# Shaping a minibinder for a Methylobacterium heme-binding protein

The target is a heme-binding protein from Methylobacterium: MAAPVSALPDGDLTLAEATAMVGHAIEEARRLGVVVSVAVCGPQGRLVAFSKMDGAGCMTARGAIGKAVASAISGEPSEIMPPPGDDLYCSVVEGEGTAAFHERGGIPLRRDGILIGAVGVYGEATLVQDLACATAGATAWRGARGSGTRPGLAFA

The starting minibinder: MLTKKQRKNAYKLIDALFILHSSLNRAKKYKKEVDSKELDKVIKKLKIELDIYKNMTPDDDIPIEKVEKVKDELEEILEKIDERRQ

Predicted starting complex, target first:
Amino acid sequence: MAAPVSALPDGDLTLAEATAMVGHAIEEARRLGVVVSVAVCGPQGRLVAFSKMDGAGCMTARGAIGKAVASAISGEPSEIMPPPGDDLYCSVVEGEGTAAFHERGGIPLRRDGILIGAVGVYGEATLVQDLACATAGATAWRGARGSGTRPGLAFA
Amino acid sequence: MLTKKQRKNAYKLIDALFILHSSLNRAKKYKKEVDSKELDKVIKKLKIELDIYKNMTPDDDIPIEKVEKVKDELEEILEKIDERRQ
Repeated sequence: MAAPVSALPDGDLTLAEATAMVGHAIEEARRLGVVVSVAVCGPQGRLVAFSKMDGAGCMTARGAIGKAVASAISGEPSEIMPPPGDDLYCSVVEGEGTAAFHERGGIPLRRDGILIGAVGVYGEATLVQDLACATAGATAWRGARGSGTRPGLAFA
Repeated sequence: MLTKKQRKNAYKLIDALFILHSSLNRAKKYKKEVDSKELDKVIKKLKIELDIYKNMTPDDDIPIEKVEKVKDELEEILEKIDERRQ
């Protein structure tokens, strides 16, 4: 059964999963009345999906991506990554060629305990709201499990 | 070529400038919708700090904690504004 093994990339998010996470983060942003950028990356900090809501400023993209990178590389929430000036930070930035960003709003993604990536959110919003959007995105990929019918859409 | 110490300072400076620019943009966006004396004061602080950091180089000590303090002050103000909007 070589095809099932080759079709199951460990540690890699699919585009469908990443897109669902972005969508749910944006839904939460709309519920909160804020505009954000959302980035989803793989376990080495390489981008998989990204969206910037209309009205989100140009710097929100760098912030969202940087939080996702910080969280993916550290395996921790983005605020745990040491700030600039720490040797670990410098090693990560020099090794990855991209600026990680330590602010709250990035969350690692795990499948059965294995790091598969991260979600990062940065918006015209507070850090608490950034984290709420990232959390909504991080938990949303399970929405495709089962029959594909959500409880709120059931007709019974 | 930058030394190892200068590279660390350069990363601090890049992060400081990003935080200051991003915070100022966020604050200005809220200012379009809310009249707040506290927001006006922190905007002035952000502009002053931005001017200071724009003139720094990797040879300078980069007090990133001062930047984070002004950002935290802004976050507190924005959270209060958002609470009143609910």

All structures and binding effects described here are computed predictions, not measurements.

## 1. Asp15Trp, Ser22Leu and Lys71Asn

The starting binder has no reliable pose, so its contacts are unknown. Would Asp15Trp and Ser22Leu in helix 1, plus Lys71Asn in helix 3, be an upgrade?

Result: No, a predicted downgrade. The variant cannot be placed confidently either, leaving no structural explanation.

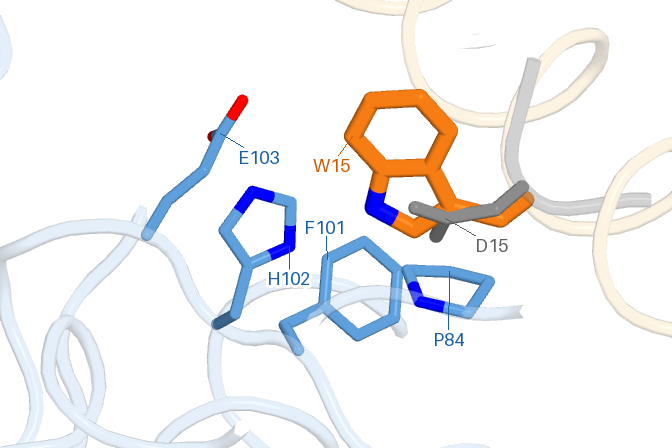
Asp15Trp near target Pro84 and Phe101, with the old side chain gray, the new one orange and target residues blue. Throughout, dashed lines are the polar contacts of just the one model drawn; the text follows the consensus of the predictions, so the two can differ.

## 2. Asp15Ile

Asp15Ile trades a charge for a branched hydrocarbon. Does the binder hold the target more tightly or more loosely?

Result: More loosely, by prediction. The pose remains uncertain, and the start stays the incumbent.

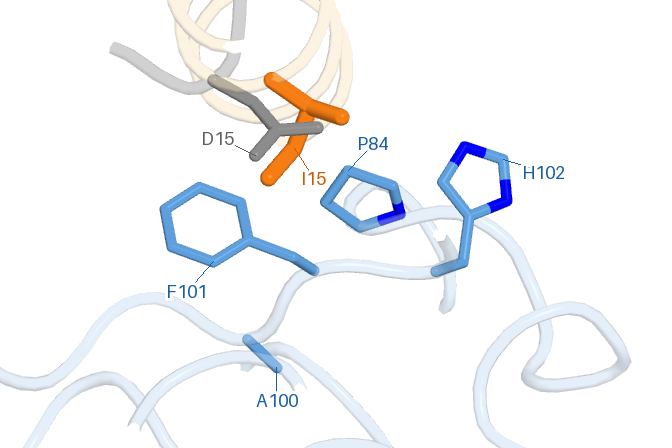
Asp15Ile near target Pro84, Phe101 and His102.

## 3. Ser22Gly

Ser22Gly removes a small polar side chain from helix 1. Which way does binding move?

Result: Upward in the model, making this the incumbent. A credible pose appears, with Gly22 grazing target Met59 and Tyr122. Having no side chain here probably lets the helix sit closer.

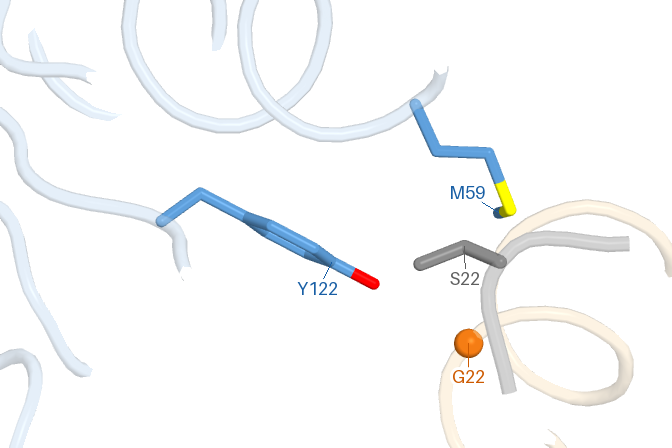
Ser22Gly beside target Met59 and Tyr122.

## 4. Phe18His

Binder Phe18 nestles among target Met59, Arg62, Gly63, Phe101 and Tyr122. Does Phe18His leave binding unchanged?

Result: No, predicted binding falls sharply, and the pose becomes uncertain. A smaller, more polar ring seems a poor match for this largely hydrophobic patch.

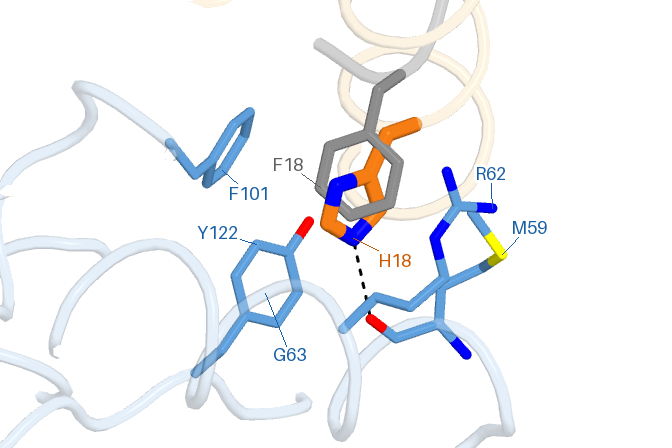
Phe18His among target Met59, Arg62, Phe101 and Tyr122.

## 5. Tyr11Lys, Asp15Glu and Phe18Asn

Binder Tyr11 lies against target Tyr89, Cys90 and Val93 and hydrogen-bonds to Glu94. Binder Asp15 meets target Pro84 and His102, while Phe18 fills its patch. Do Tyr11Lys, Asp15Glu and Phe18Asn make a stronger partner?

Result: No, a much weaker one is predicted, with no dependable pose. Losing two aromatic rings is a plausible cause, though the mutations' effects cannot be separated.

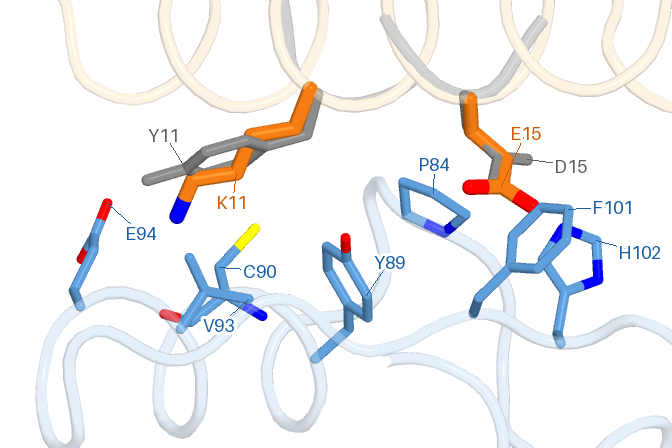
Tyr11Lys and Asp15Glu, laid onto the earlier design's pose, near target Pro84, Tyr89 and Glu94.

## 6. Ile19Val

Binder Ile19 rests on target Phe101. Suppose Ile19Val trims it by one carbon: is that an upgrade?

Result: No, the prediction is a wash, and the incumbent stays. Val19 still reaches Phe101.

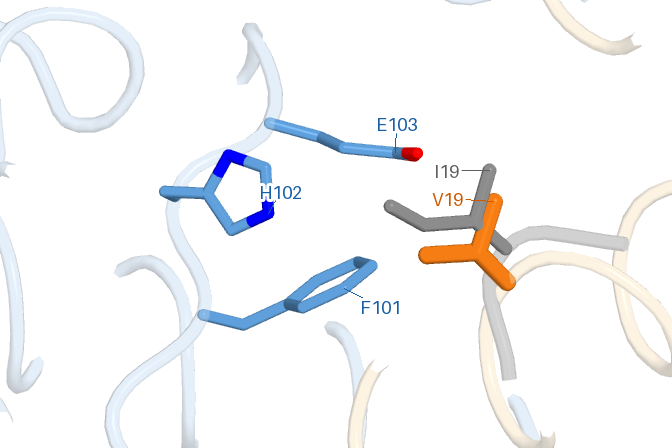
Ile19Val beside target Phe101.

## 7. Lys71Arg

Binder Lys71 leans on target Glu103 and Leu127. Does Lys71Arg tighten or loosen binding?

Result: It tightens predicted binding greatly and is carried forward. Arg71 keeps the Leu127 contact and forms a salt bridge with Glu103, probably helped by its longer reach and broad charged tip. Binder Lys4 also gains a salt bridge to target Asp87.

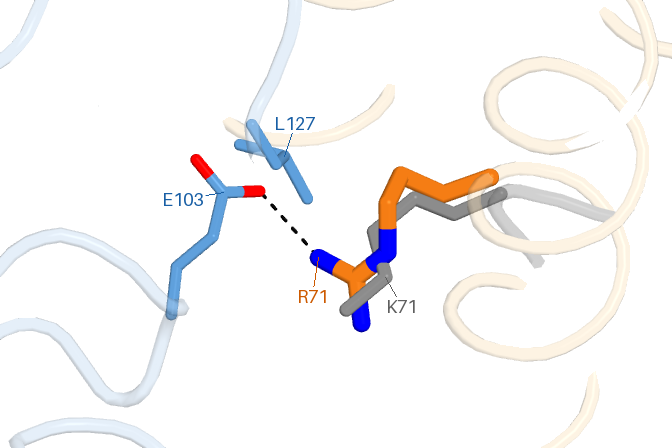
Lys71Arg with target Glu103 and Leu127.

## 8. Ile19Val and Glu68Tyr

Binder Ile19 touches target Phe101, while binder Glu68 only brushes target His102. Where do Ile19Val and Glu68Tyr take binding?

Result: Steeply downward, in the prediction. Val19 retains its contact, and Tyr68 packs against and hydrogen-bonds to His102. Binder Arg71 loses target Leu127, but the contacts hardly explain so large a drop.

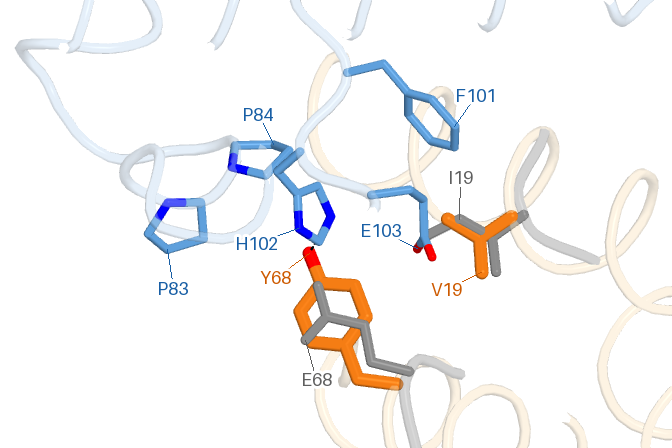
Glu68Tyr and Ile19Val near target Phe101 and His102.

## 9. Tyr11Phe and Asp15Tyr

Binder Tyr11 hydrogen-bonds to target Glu94, and binder Asp15 now forms a salt bridge with target Arg62. Is binding unchanged by Tyr11Phe and Asp15Tyr?

Result: No, computed binding goes down. Phe11 preserves the packing but lacks the hydrogen bond. Tyr15 contacts target Pro84, Phe101 and His102, bonding to the latter's backbone, but gives up the salt bridge. The lost polar pairings may outweigh the added surface.

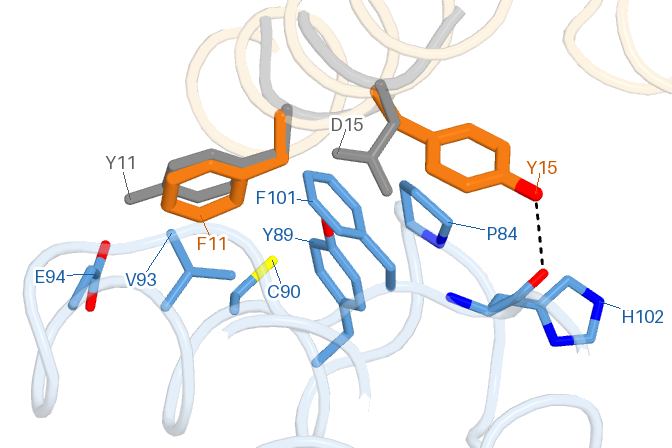
Tyr11Phe and Asp15Tyr near target Tyr89, Glu94 and His102.

## 10. Arg7Gln, Lys29Asn and Glu75Arg

Binder Arg7 pairs with target Glu94, while binder Lys29 and Glu75 hydrogen-bond to the target backbone at Glu124 and Leu127, respectively. Do Arg7Gln, Lys29Asn and Glu75Arg give the target a stronger partner?

Result: No, a far weaker one in the model. The pose shifts: Gln7 has no stable contact, Asn29 rests on target Glu124 and Ala125, and Arg75 meets target Glu79. Salt bridges to target Asp87 also vanish, suggesting that the original charges together help align the binder.

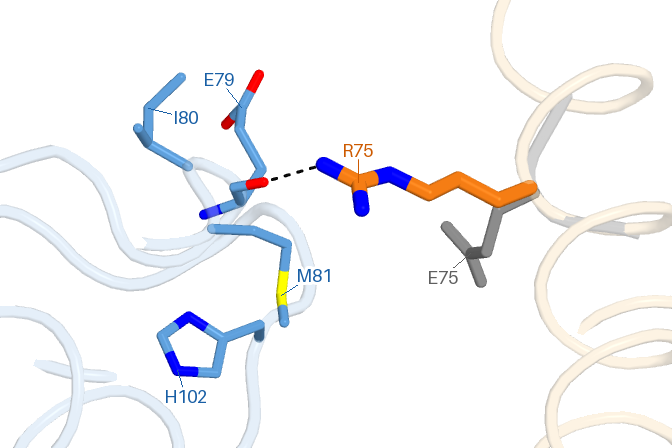
Glu75Arg near target Glu79, with the old binder laid onto the new pose.

## 11. His21Gln

Binder His21 sits against target Met59. Would swapping in His21Gln be an upgrade?

Result: No, predicted binding is about level, so histidine stays. Gln21 also touches Met59, a contact that apparently needs no ring.

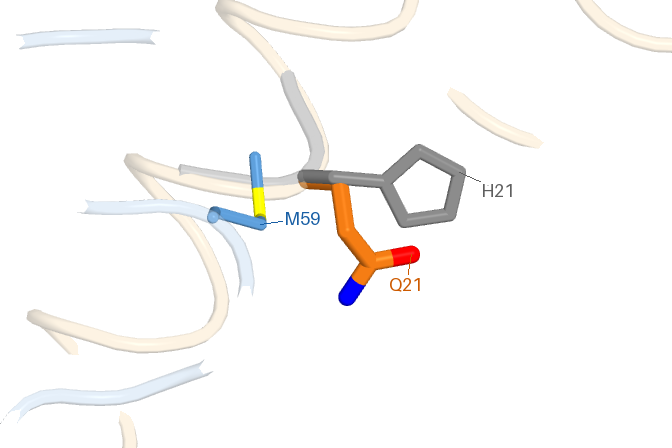
His21Gln beside target Met59.

## 12. Ile19Val

Binder Ile19 still contacts target Phe101. With Arg71 now in the binder, does Ile19Val alone bind more tightly or more loosely?

Result: More loosely, the model says. Val19 keeps Phe101, but binder Phe18 loses target Tyr122, which may matter more than a new hydrogen bond from binder Asp82 to target Gln129. Given step 6, valine's cost seems to depend on context.

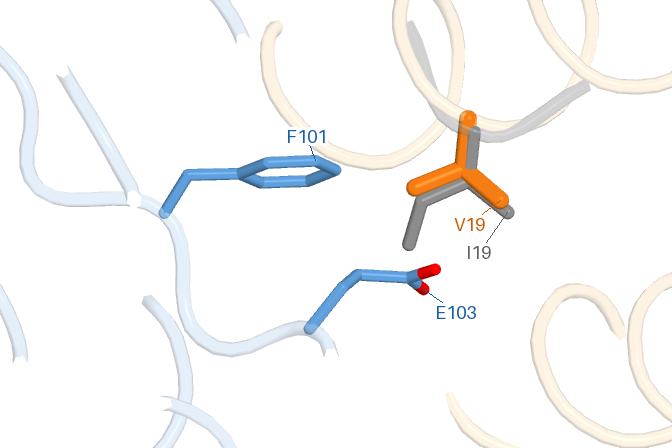
Ile19Val with target Phe101 and Glu103.

## 13. Asp15Trp and Glu75Asp

Binder Asp15 engages target Arg62 and Pro84, and binder Glu75 lies along target Thr126 and Leu127. In which direction do Asp15Trp and Glu75Asp push binding?

Result: Far downward, by prediction. Trp15 touches target Pro84 and Phe101 but forfeits the salt bridge. The shorter Asp75 holds Leu127 and loses Thr126. Either loss could contribute.

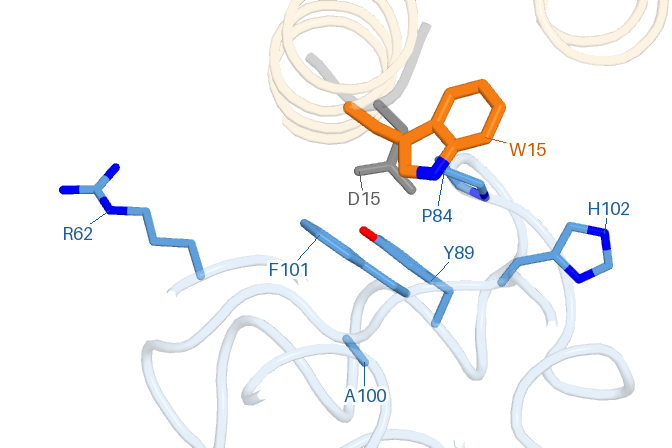
Asp15Trp near target Arg62, Pro84 and Phe101.

## 14. Ile14Asp, Ile19Val and Glu68Tyr

Binder Ile14 and Glu68 skim target Arg62 and His102, respectively, and binder Ile19 meets target Phe101. Do Ile14Asp, Ile19Val and Glu68Tyr leave binding as it is?

Result: No, predicted binding goes up, and all three enter the incumbent. Asp14 forms a salt bridge with Arg62, Val19 keeps Phe101, and Tyr68 contacts target Pro83 and hydrogen-bonds to His102. Only Ile14Asp separates this variant from step 8, so it earns the credit, probably by giving the arginine a complementary charge.

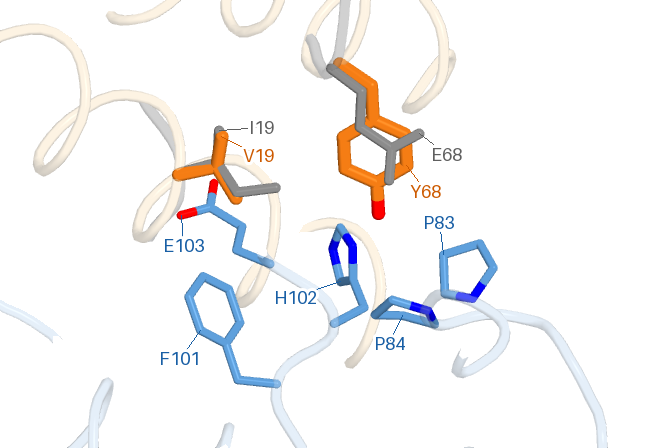
Glu68Tyr and Ile19Val near target Pro83, Phe101 and His102.

## 15. Phe18Ala

Binder Phe18 still spans the patch around target Met59, Phe101 and Tyr122. Does Phe18Ala make a stronger partner?

Result: No, a far weaker one is expected. Ala18 reaches only Phe101, and binder His21 loses Met59. A methyl group presumably leaves the ring's space unfilled.

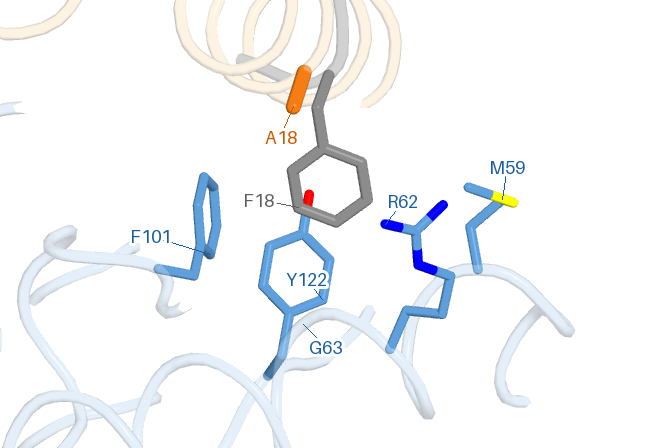
Phe18Ala among target Met59, Phe101 and Tyr122.

## 16. Arg26Ala and Pro58Val

Binder Arg26 touches target Ala125, while Pro58, in a binder loop, has no lasting target contact. Would Arg26Ala with Pro58Val be an upgrade?

Result: Yes, a predicted upgrade, and both are kept. Ala26 settles against target Glu124, which gains a hydrogen bond from binder Asn25. Val58 makes no consistent contact. Less bulk at position 26 may let the helix approach, but neither mutation is tested alone.

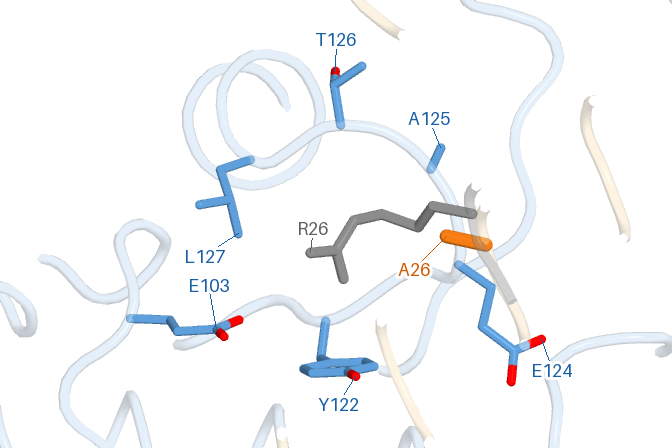
Arg26Ala near target Glu124 and Ala125.

## What this target wants from a binder

The best design comes from step 16 and is predicted to bind far better than the start. It carries Ile14Asp, Ile19Val, Ser22Gly, Arg26Ala, Pro58Val, Glu68Tyr and Lys71Arg.

Its sequence: MLTKKQRKNAYKLDDALFVLHGSLNAAKKYKKEVDSKELDKVIKKLKIELDIYKNMTVDDDIPIEKVYKVRDELEEILEKIDERRQ

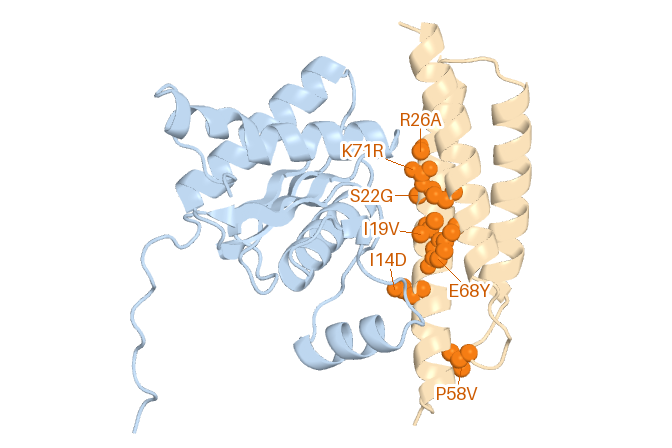
The final complex, with the target pale blue, the binder pale orange and side chains that differ from the start as orange spheres.

The predictions favor an interface carried by binder helix 1. At its center, position 18 needs a large hydrophobic side chain such as phenylalanine against target Met59, Phe101 and Tyr122. Binder Tyr11 adds aromatic packing and a hydrogen bond to target Glu94. Glycine suits position 22, alanine is compatible with 26, and 21 accepts histidine or glutamine.

Around that center, the models favor matched charges. The clearest cases are binder Asp14 with target Arg62 and, from helix 3, binder Arg71 with target Glu103. Binder Lys4, Arg7, Lys8 and Lys29 also meet target acids, while binder Glu75 holds the target backbone at Leu127 and Val128, though their individual contributions are untested.

The predictions argue against making binder position 18 small or polar, and every variant replacing Asp15 or Glu75 fares worse, usually alongside other mutations. Val19 and Tyr68 deserve caution too: both are in the best design, yet neither shows a predicted benefit of its own.